# Mutating a minibinder against a Lactococcus ABM domain-containing protein

The target is an ABM domain-containing protein from Lactococcus.

Target sequence: MIIVNAKFFIKDEKREEFLRDTEELIASSRQEEGCLTYDLYEAVLSTNEFVMIENWASLETIEKHNTNPLLLAFAQNISKYSVKKPELQIVEKGVK

Starting binder sequence: MSFYEKLAEQLKELMEEGNKNAYFEFDGDKLYLIRDDGSREEKKDLAEELKEKIEEEDSFEVDVDGILVYLIKDGNNVKWLIPF

Predicted structure:
Amino acid sequence: MIIVNAKFFIKDEKREEFLRDTEELIASSRQEEGCLTYDLYEAVLSTNEFVMIENWASLETIEKHNTNPLLLAFAQNISKYSVKKPELQIVEKGVK
Amino acid sequence: MSFYEKLAEQLKELMEEGNKNAYFEFDGDKLYLIRDDGSREEKKDLAEELKEKIEEEDSFEVDVDGILVYLIKDGNNVKWLIPF
Repeated sequence: MIIVNAKFFIKDEKREEFLRDTEELIASSRQEEGCLTYDLYEAVLSTNEFVMIENWASLETIEKHNTNPLLLAFAQNISKYSVKKPELQIVEKGVK
Repeated sequence: MSFYEKLAEQLKELMEEGNKNAYFEFDGDKLYLIRDDGSREEKKDLAEELKEKIEEEDSFEVDVDGILVYLIKDGNNVKWLIPF
């Protein structure tokens, strides 16, 4: 199982655009084979700091996620929405 | 060109071709690019530096024309993700 935490630091004036784009991406990603979890959270005490928490069945399934056109569009836009670069943690669970 | 620029150009080419699941494979010190159709291309220009990089870190980030791409070691393979 592959676990992804992607933290986003969003400009206040871009908040609604970011949320709209993520809503579409979340709906699409949840339909992908091997997508176990795909949820967006906001930090309660840090407005406009978000984390996408994702669980994928395998490296193969998250690799196929590269082909999602909504993912590519989101990736092309995120720098314009952000006050700083996203922070990533990608971990493989269940391998000893 | 720097290693990162060469790597970014290769990844950009794969994205433009539609080879979004292509990956790199080491056979000893030789590096091959494996495309979605299974074809193999030896990448002499990337081999040494990519090997050094993945020996230092199991994963690292590359900027590909403003798109954040994450490279990750999987055995003898190096795979890449849009990590969102």

All structures and outcomes here reflect how a structure prediction model sees the interface; none is measured in a lab.

## Step 1: I82E

What happens when Ile82, in a binder loop, becomes glutamate?

Prediction: The mutation is predicted to weaken binding greatly, so the starting design remains the incumbent, the best design so far. Ile82 rests against target Leu71 and makes a backbone hydrogen bond to target Asn66. With glutamate, the binder cannot be placed reliably, probably because a charge is costly beside a hydrophobic leucine.

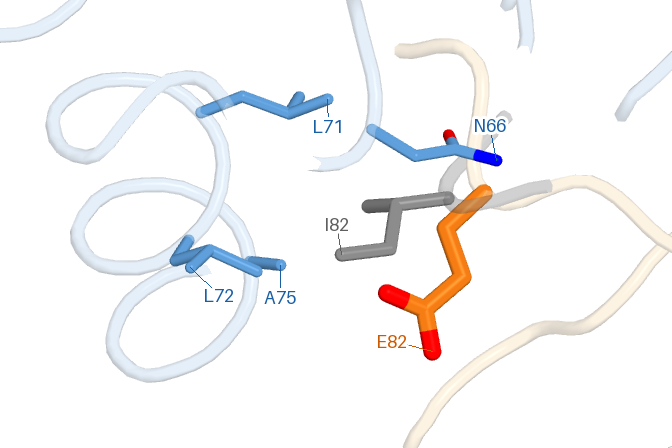
I82E, with the old side chain in gray, the new one in orange, and target Asn66, Leu71, Leu72 and Ala75 in blue. Each close-up shows one of several predicted models, with close polar atoms joined by dashes; a bond that most other predictions lack is treated as absent in the text.

## Step 2: E61D

What if Glu61, on the binder's fourth strand, is shortened to aspartate?

Prediction: Binding is expected to weaken, and the incumbent stays. Both side chains form a salt bridge with target Lys85, so the contacts alone do not explain the loss. Aspartate is one carbon shorter and may reach the lysine with poorer geometry.

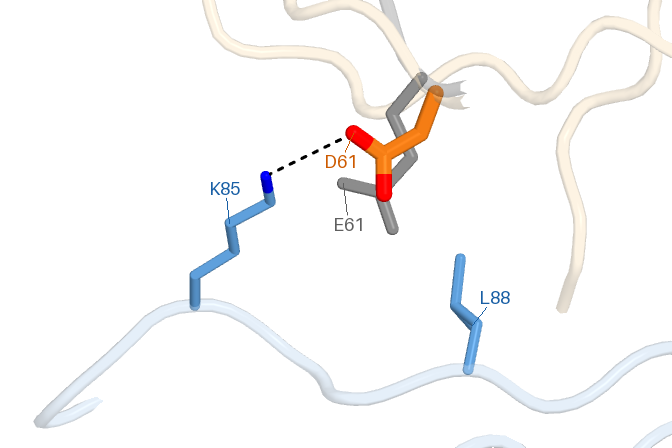
E61D beside target Lys85 and Leu88.

## Step 3: E61G

How does the binder fare with glycine in place of Glu61?

Prediction: Glycine weakens predicted binding and is not kept. The salt bridge to target Lys85 disappears, and no lasting contact replaces it. Glycine also tends to loosen strands, which may add to the cost.

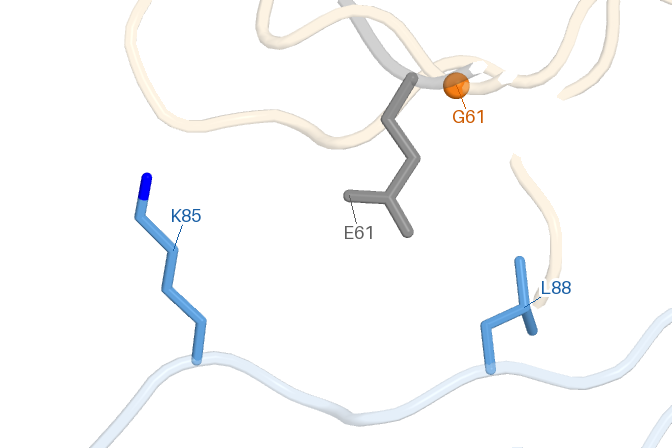
E61G near target Lys85 and Leu88.

## Step 4: L68D

What does aspartate do in place of Leu68, on the binder's fifth strand?

Prediction: It is predicted to weaken binding, so leucine stays. Position 68 trades its packing against target Leu88 for a salt bridge with target Lys85. Elsewhere, binder Phe84 gains contact with target Leu71, while binder Ile67 parts from target Gln76. The new charge pair apparently does not make up for the lost packing.

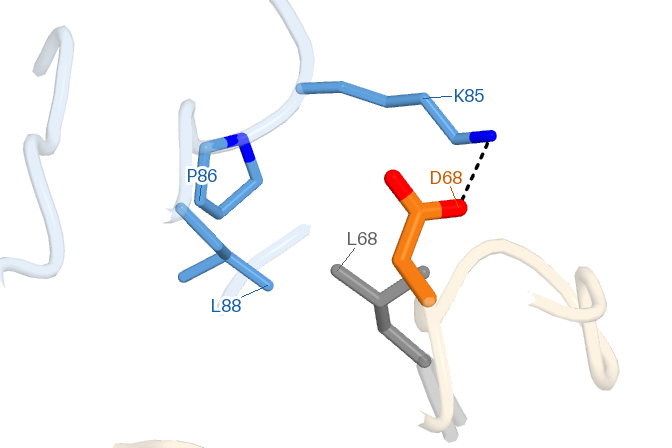
L68D with target Lys85, Pro86 and Leu88.

## Step 5: D74L

What follows when Asp74, on the same binder strand, becomes leucine?

Prediction: Modelled binding weakens sharply, and the incumbent holds. Aspartate lies against target Leu59, a seemingly natural partner for leucine, yet the variant has no dependable bound arrangement. That contact does not explain the result. Perhaps aspartate supports the binder's own shape where the chain approaches its next strand.

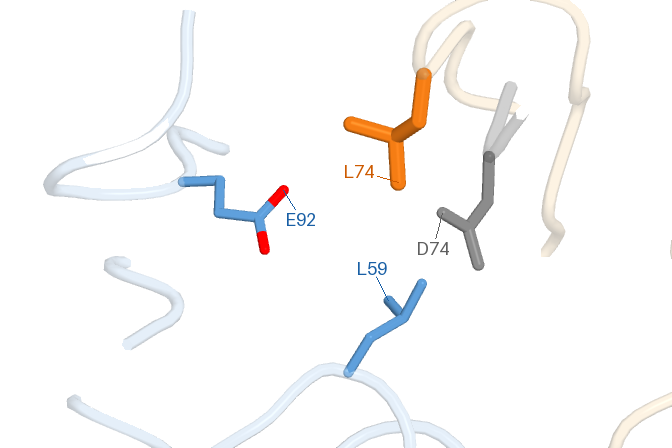
D74L with target Leu59 and Glu92.

## Step 6: N77T

What is the effect of threonine in place of Asn77, on the binder's sixth strand?

Prediction: Binding is predicted to stay about the same, and the mutation is not carried forward. Neither residue touches the target consistently, which probably explains why one small polar side chain can stand in for the other.

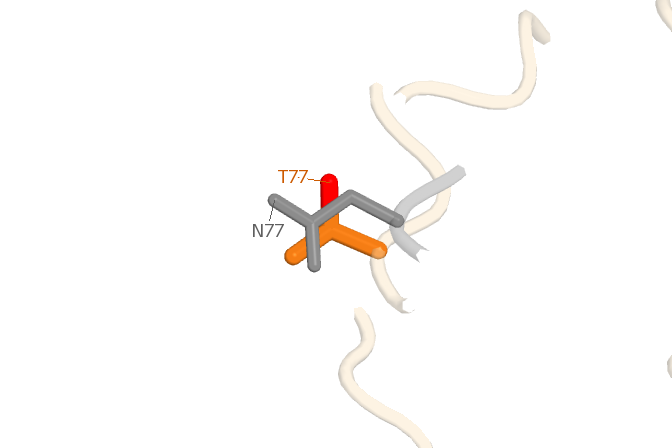
N77T, with no target residue close enough to draw.

## Step 7: E61M

What if binder Glu61 becomes methionine?

Prediction: This is expected to weaken binding, leaving the incumbent in place. Methionine gives up the salt bridge and leans on target Leu88, while binder Asp63 pairs with target Lys85 instead. Since aspartate, glycine and methionine all fall short, the position seems to favor glutamate's combination of length and charge.

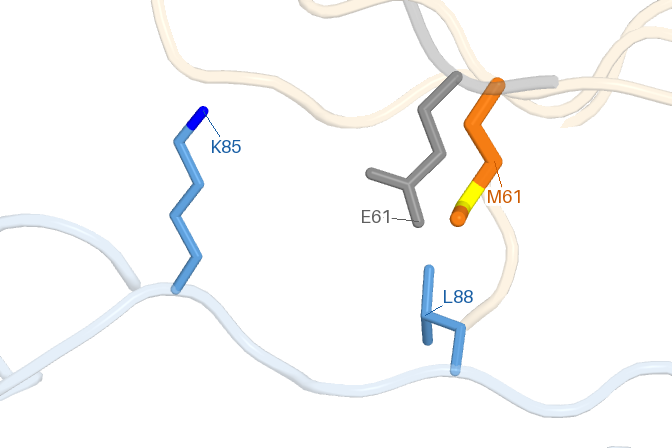
E61M next to target Lys85 and Leu88.

## Step 8: P83V

How does the design respond when Pro83, in the binder's last loop, becomes valine?

Prediction: Computed binding weakens, so proline stays. Valine keeps the contact with target Leu88 and adds target Ile90, so lost packing is not an evident cause. Proline's rigid ring may help position its binder neighbors, Ile82 and Phe84.

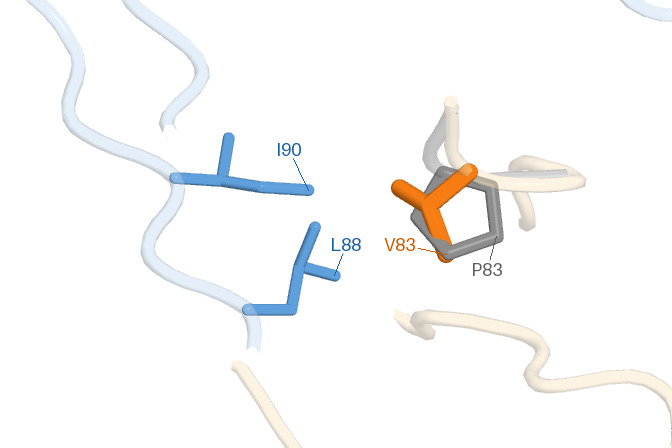
P83V beside target Leu88 and Ile90.

## Step 9: K20R

What happens when Lys20, in an earlier binder loop, becomes arginine?

Prediction: Predicted binding is essentially unchanged, and the incumbent stands. Lysine lies against target Asn66 and Thr67, with a backbone hydrogen bond to Asn66. Arginine keeps these, adds a hydrogen bond to the backbone of Asn66 and reaches target Leu72. The cost of ordering a long, flexible side chain may offset the additions.

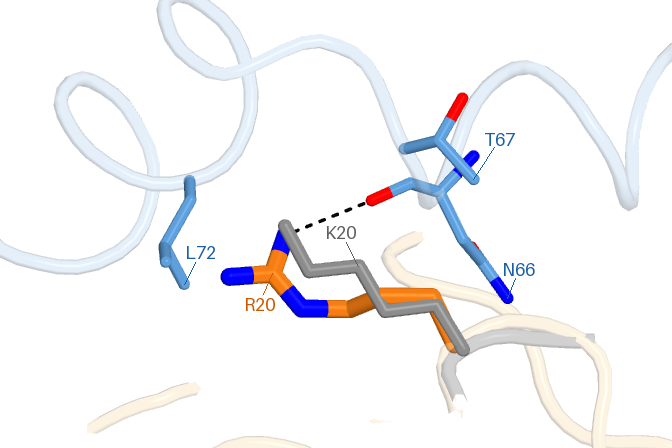
K20R with target Asn66, Thr67 and Leu72.

## Step 10: F84D

What if the binder's last residue, Phe84, becomes aspartate?

Prediction: The mutation is predicted to weaken binding severely and is dropped. Phe84 nestles among target Ala6, Phe8, Phe74, Ala75, Ile78, Pro86 and Leu88, and its backbone hydrogen-bonds to target Tyr38 and His65. With aspartate, no trustworthy complex emerges. The ring likely anchors the binder in a hydrophobic pocket that a small, charged side chain cannot fill.

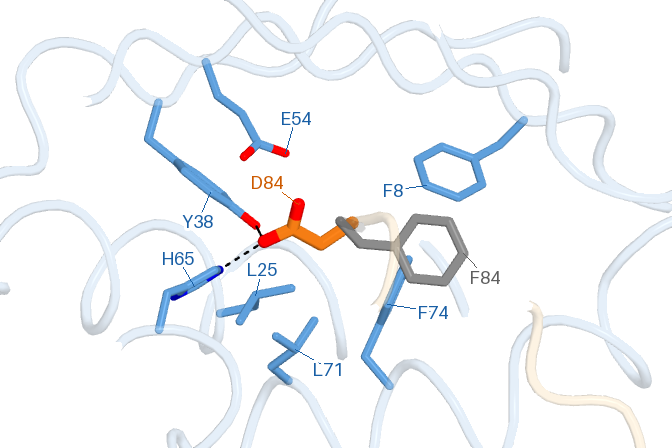
F84D among target Phe8, Leu25, Tyr38, Glu54, His65, Leu71 and Phe74.

## Step 11: W80F

What comes of exchanging Trp80, on the binder's sixth strand, for phenylalanine?

Prediction: The exchange weakens modelled binding, so tryptophan stays. Either residue makes the same backbone hydrogen bond to target Asn66, leaving the difference unexplained by contacts. The larger ring may help hold the binder's own fold together.

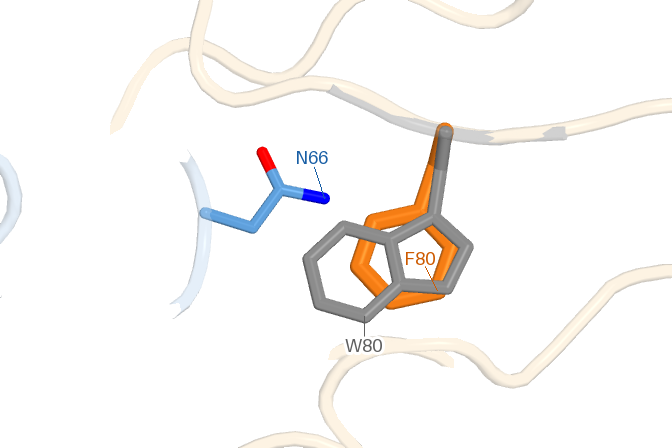
W80F near target Asn66.

## Step 12: K79G

How does glycine fare in place of Lys79, on the same binder strand?

Prediction: Binding is expected to weaken a great deal, and the incumbent remains. Lysine lies along target Leu59 and Glu63 and forms a salt bridge with the latter. Without that side chain, the binder's placement becomes uncertain. Lost packing, lost charge pairing and a floppier strand could all contribute.

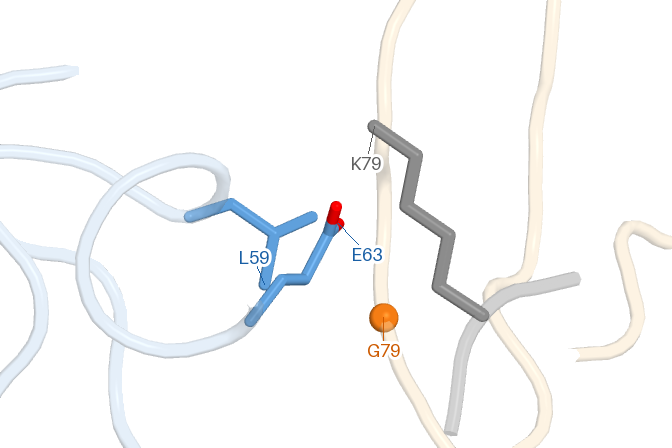
K79G laid onto the earlier design's pose, with target Leu59 and Glu63.

## Step 13: K20S

What does serine do in place of binder Lys20?

Prediction: It leaves predicted binding about level and is not adopted. Serine still touches target Asn66 and Thr67, although the backbone hydrogen bond to Asn66 is gone. Neither that bond nor a positive charge appears essential at this position.

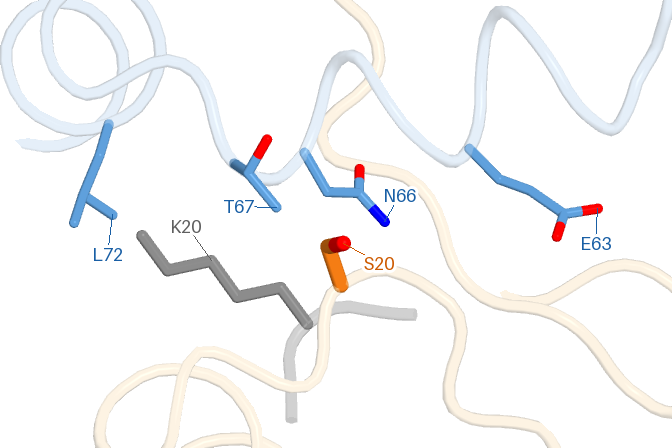
K20S with target Glu63, Asn66, Thr67 and Leu72.

## Step 14: L68F

What if binder Leu68 becomes phenylalanine?

Prediction: Binding is predicted to weaken, so leucine is retained. The ring settles against target Lys85 and Pro86 instead of Leu88. Aspartate also loses the Leu88 contact, suggesting that leucine's particular fit matters and that hydrophobicity alone is not enough.

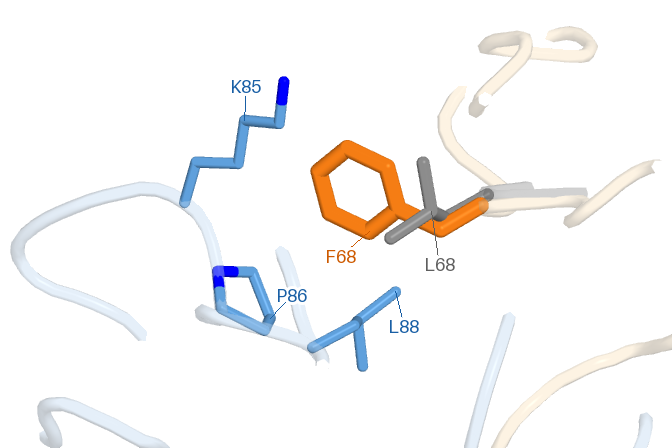
L68F beside target Lys85, Pro86 and Leu88.

## Step 15: K20Y

What if binder Lys20 becomes tyrosine?

Prediction: Tyrosine is predicted to strengthen binding, and this variant becomes the incumbent. It keeps the backbone hydrogen bond to target Asn66 and the packing against Asn66 and Thr67, and extends to target Leu72. Arginine also reaches Leu72 without benefit, so the gain may come from how a rigid, uncharged ring meets this helical surface.

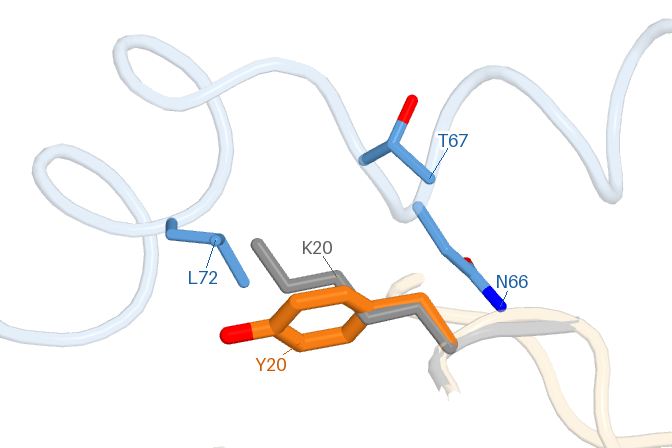
K20Y beside target Asn66, Thr67 and Leu72.

## Step 16: N21L

With Tyr20 in place, what happens when its binder loop neighbor Asn21 becomes leucine?

Prediction: Modelled binding strengthens, making K20Y + N21L the incumbent. Asparagine's hydrogen bond to the backbone of target Glu63 gives way to packing against target Lys64 and Thr67. Both polar residues have nonpolar carbon surfaces, and covering them may be worth more than a hydrogen bond that competes with water.

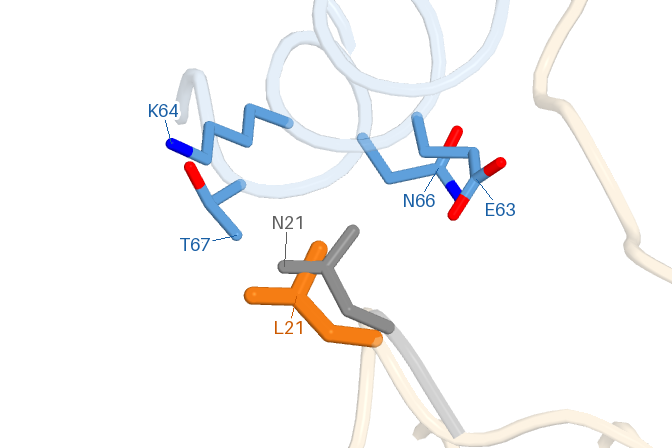
N21L with target Glu63, Lys64, Asn66 and Thr67.

## Step 17: Q10K

How does the incumbent respond when Gln10, in the binder's first helix, becomes lysine?

Prediction: Expected binding hardly changes, so glutamine stays. Neither residue has a persistent contact with the target. Elsewhere, the salt bridge between binder Glu61 and target Lys85 drops out with no evident cost, another sign that the bridge alone does not explain the preference for Glu61.

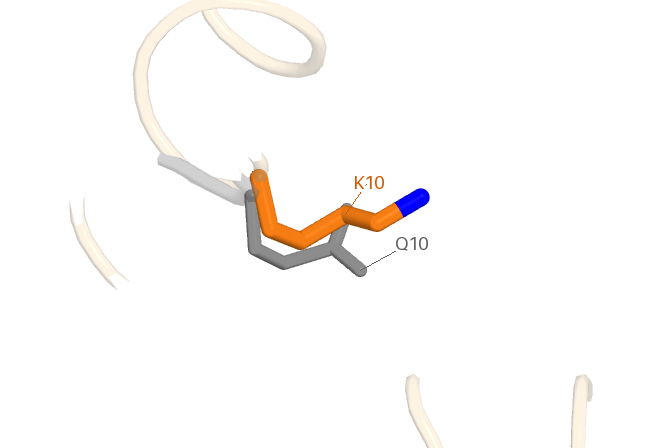
Q10K, with no target residue near enough to show.

## The resulting design

The best design carries K20Y + N21L. It is predicted to bind much more strongly than the starting design, and its interface is modelled with confidence.

Final binder sequence: MSFYEKLAEQLKELMEEGNYLAYFEFDGDKLYLIRDDGSREEKKDLAEELKEKIEEEDSFEVDVDGILVYLIKDGNNVKWLIPF

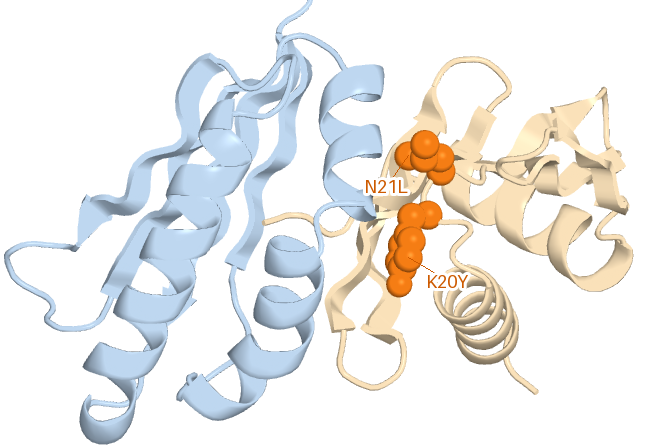
The whole final complex, with the target in pale blue, the binder in pale orange and the side chains from K20Y + N21L as orange spheres.

## What does this target want from a binder?

The predictions favor an interface built around the binder's last strand and tail. Phe84 fills a hydrophobic target pocket, Ile82 covers target Leu71 and Leu72, and Lys79 offers length and positive charge to target Leu59 and Glu63. The backbones of binder Tyr20, Trp80 and Ile82 hydrogen-bond to target Asn66. Binder Asp74, Trp80 and Pro83 are each preferred to the replacement tried, Asp74 strongly, possibly because they maintain the binder's shape.

Near target Lys85 and Leu88, the predictions favor glutamate at binder position 61 and leucine at 68. Along the target's helical surface, they favor uncharged packing groups: tyrosine at binder position 20, against target Asn66 and Leu72, and leucine at 21, against target Lys64 and Thr67.

They disfavor acidic residues at binder positions 68, 82 and 84, glycine at strand positions 61 and 79, and a bulky ring at 68. A new contact is not enough by itself: Met61, Asp68 and Val83 each give the binder one, yet all weaken predicted binding.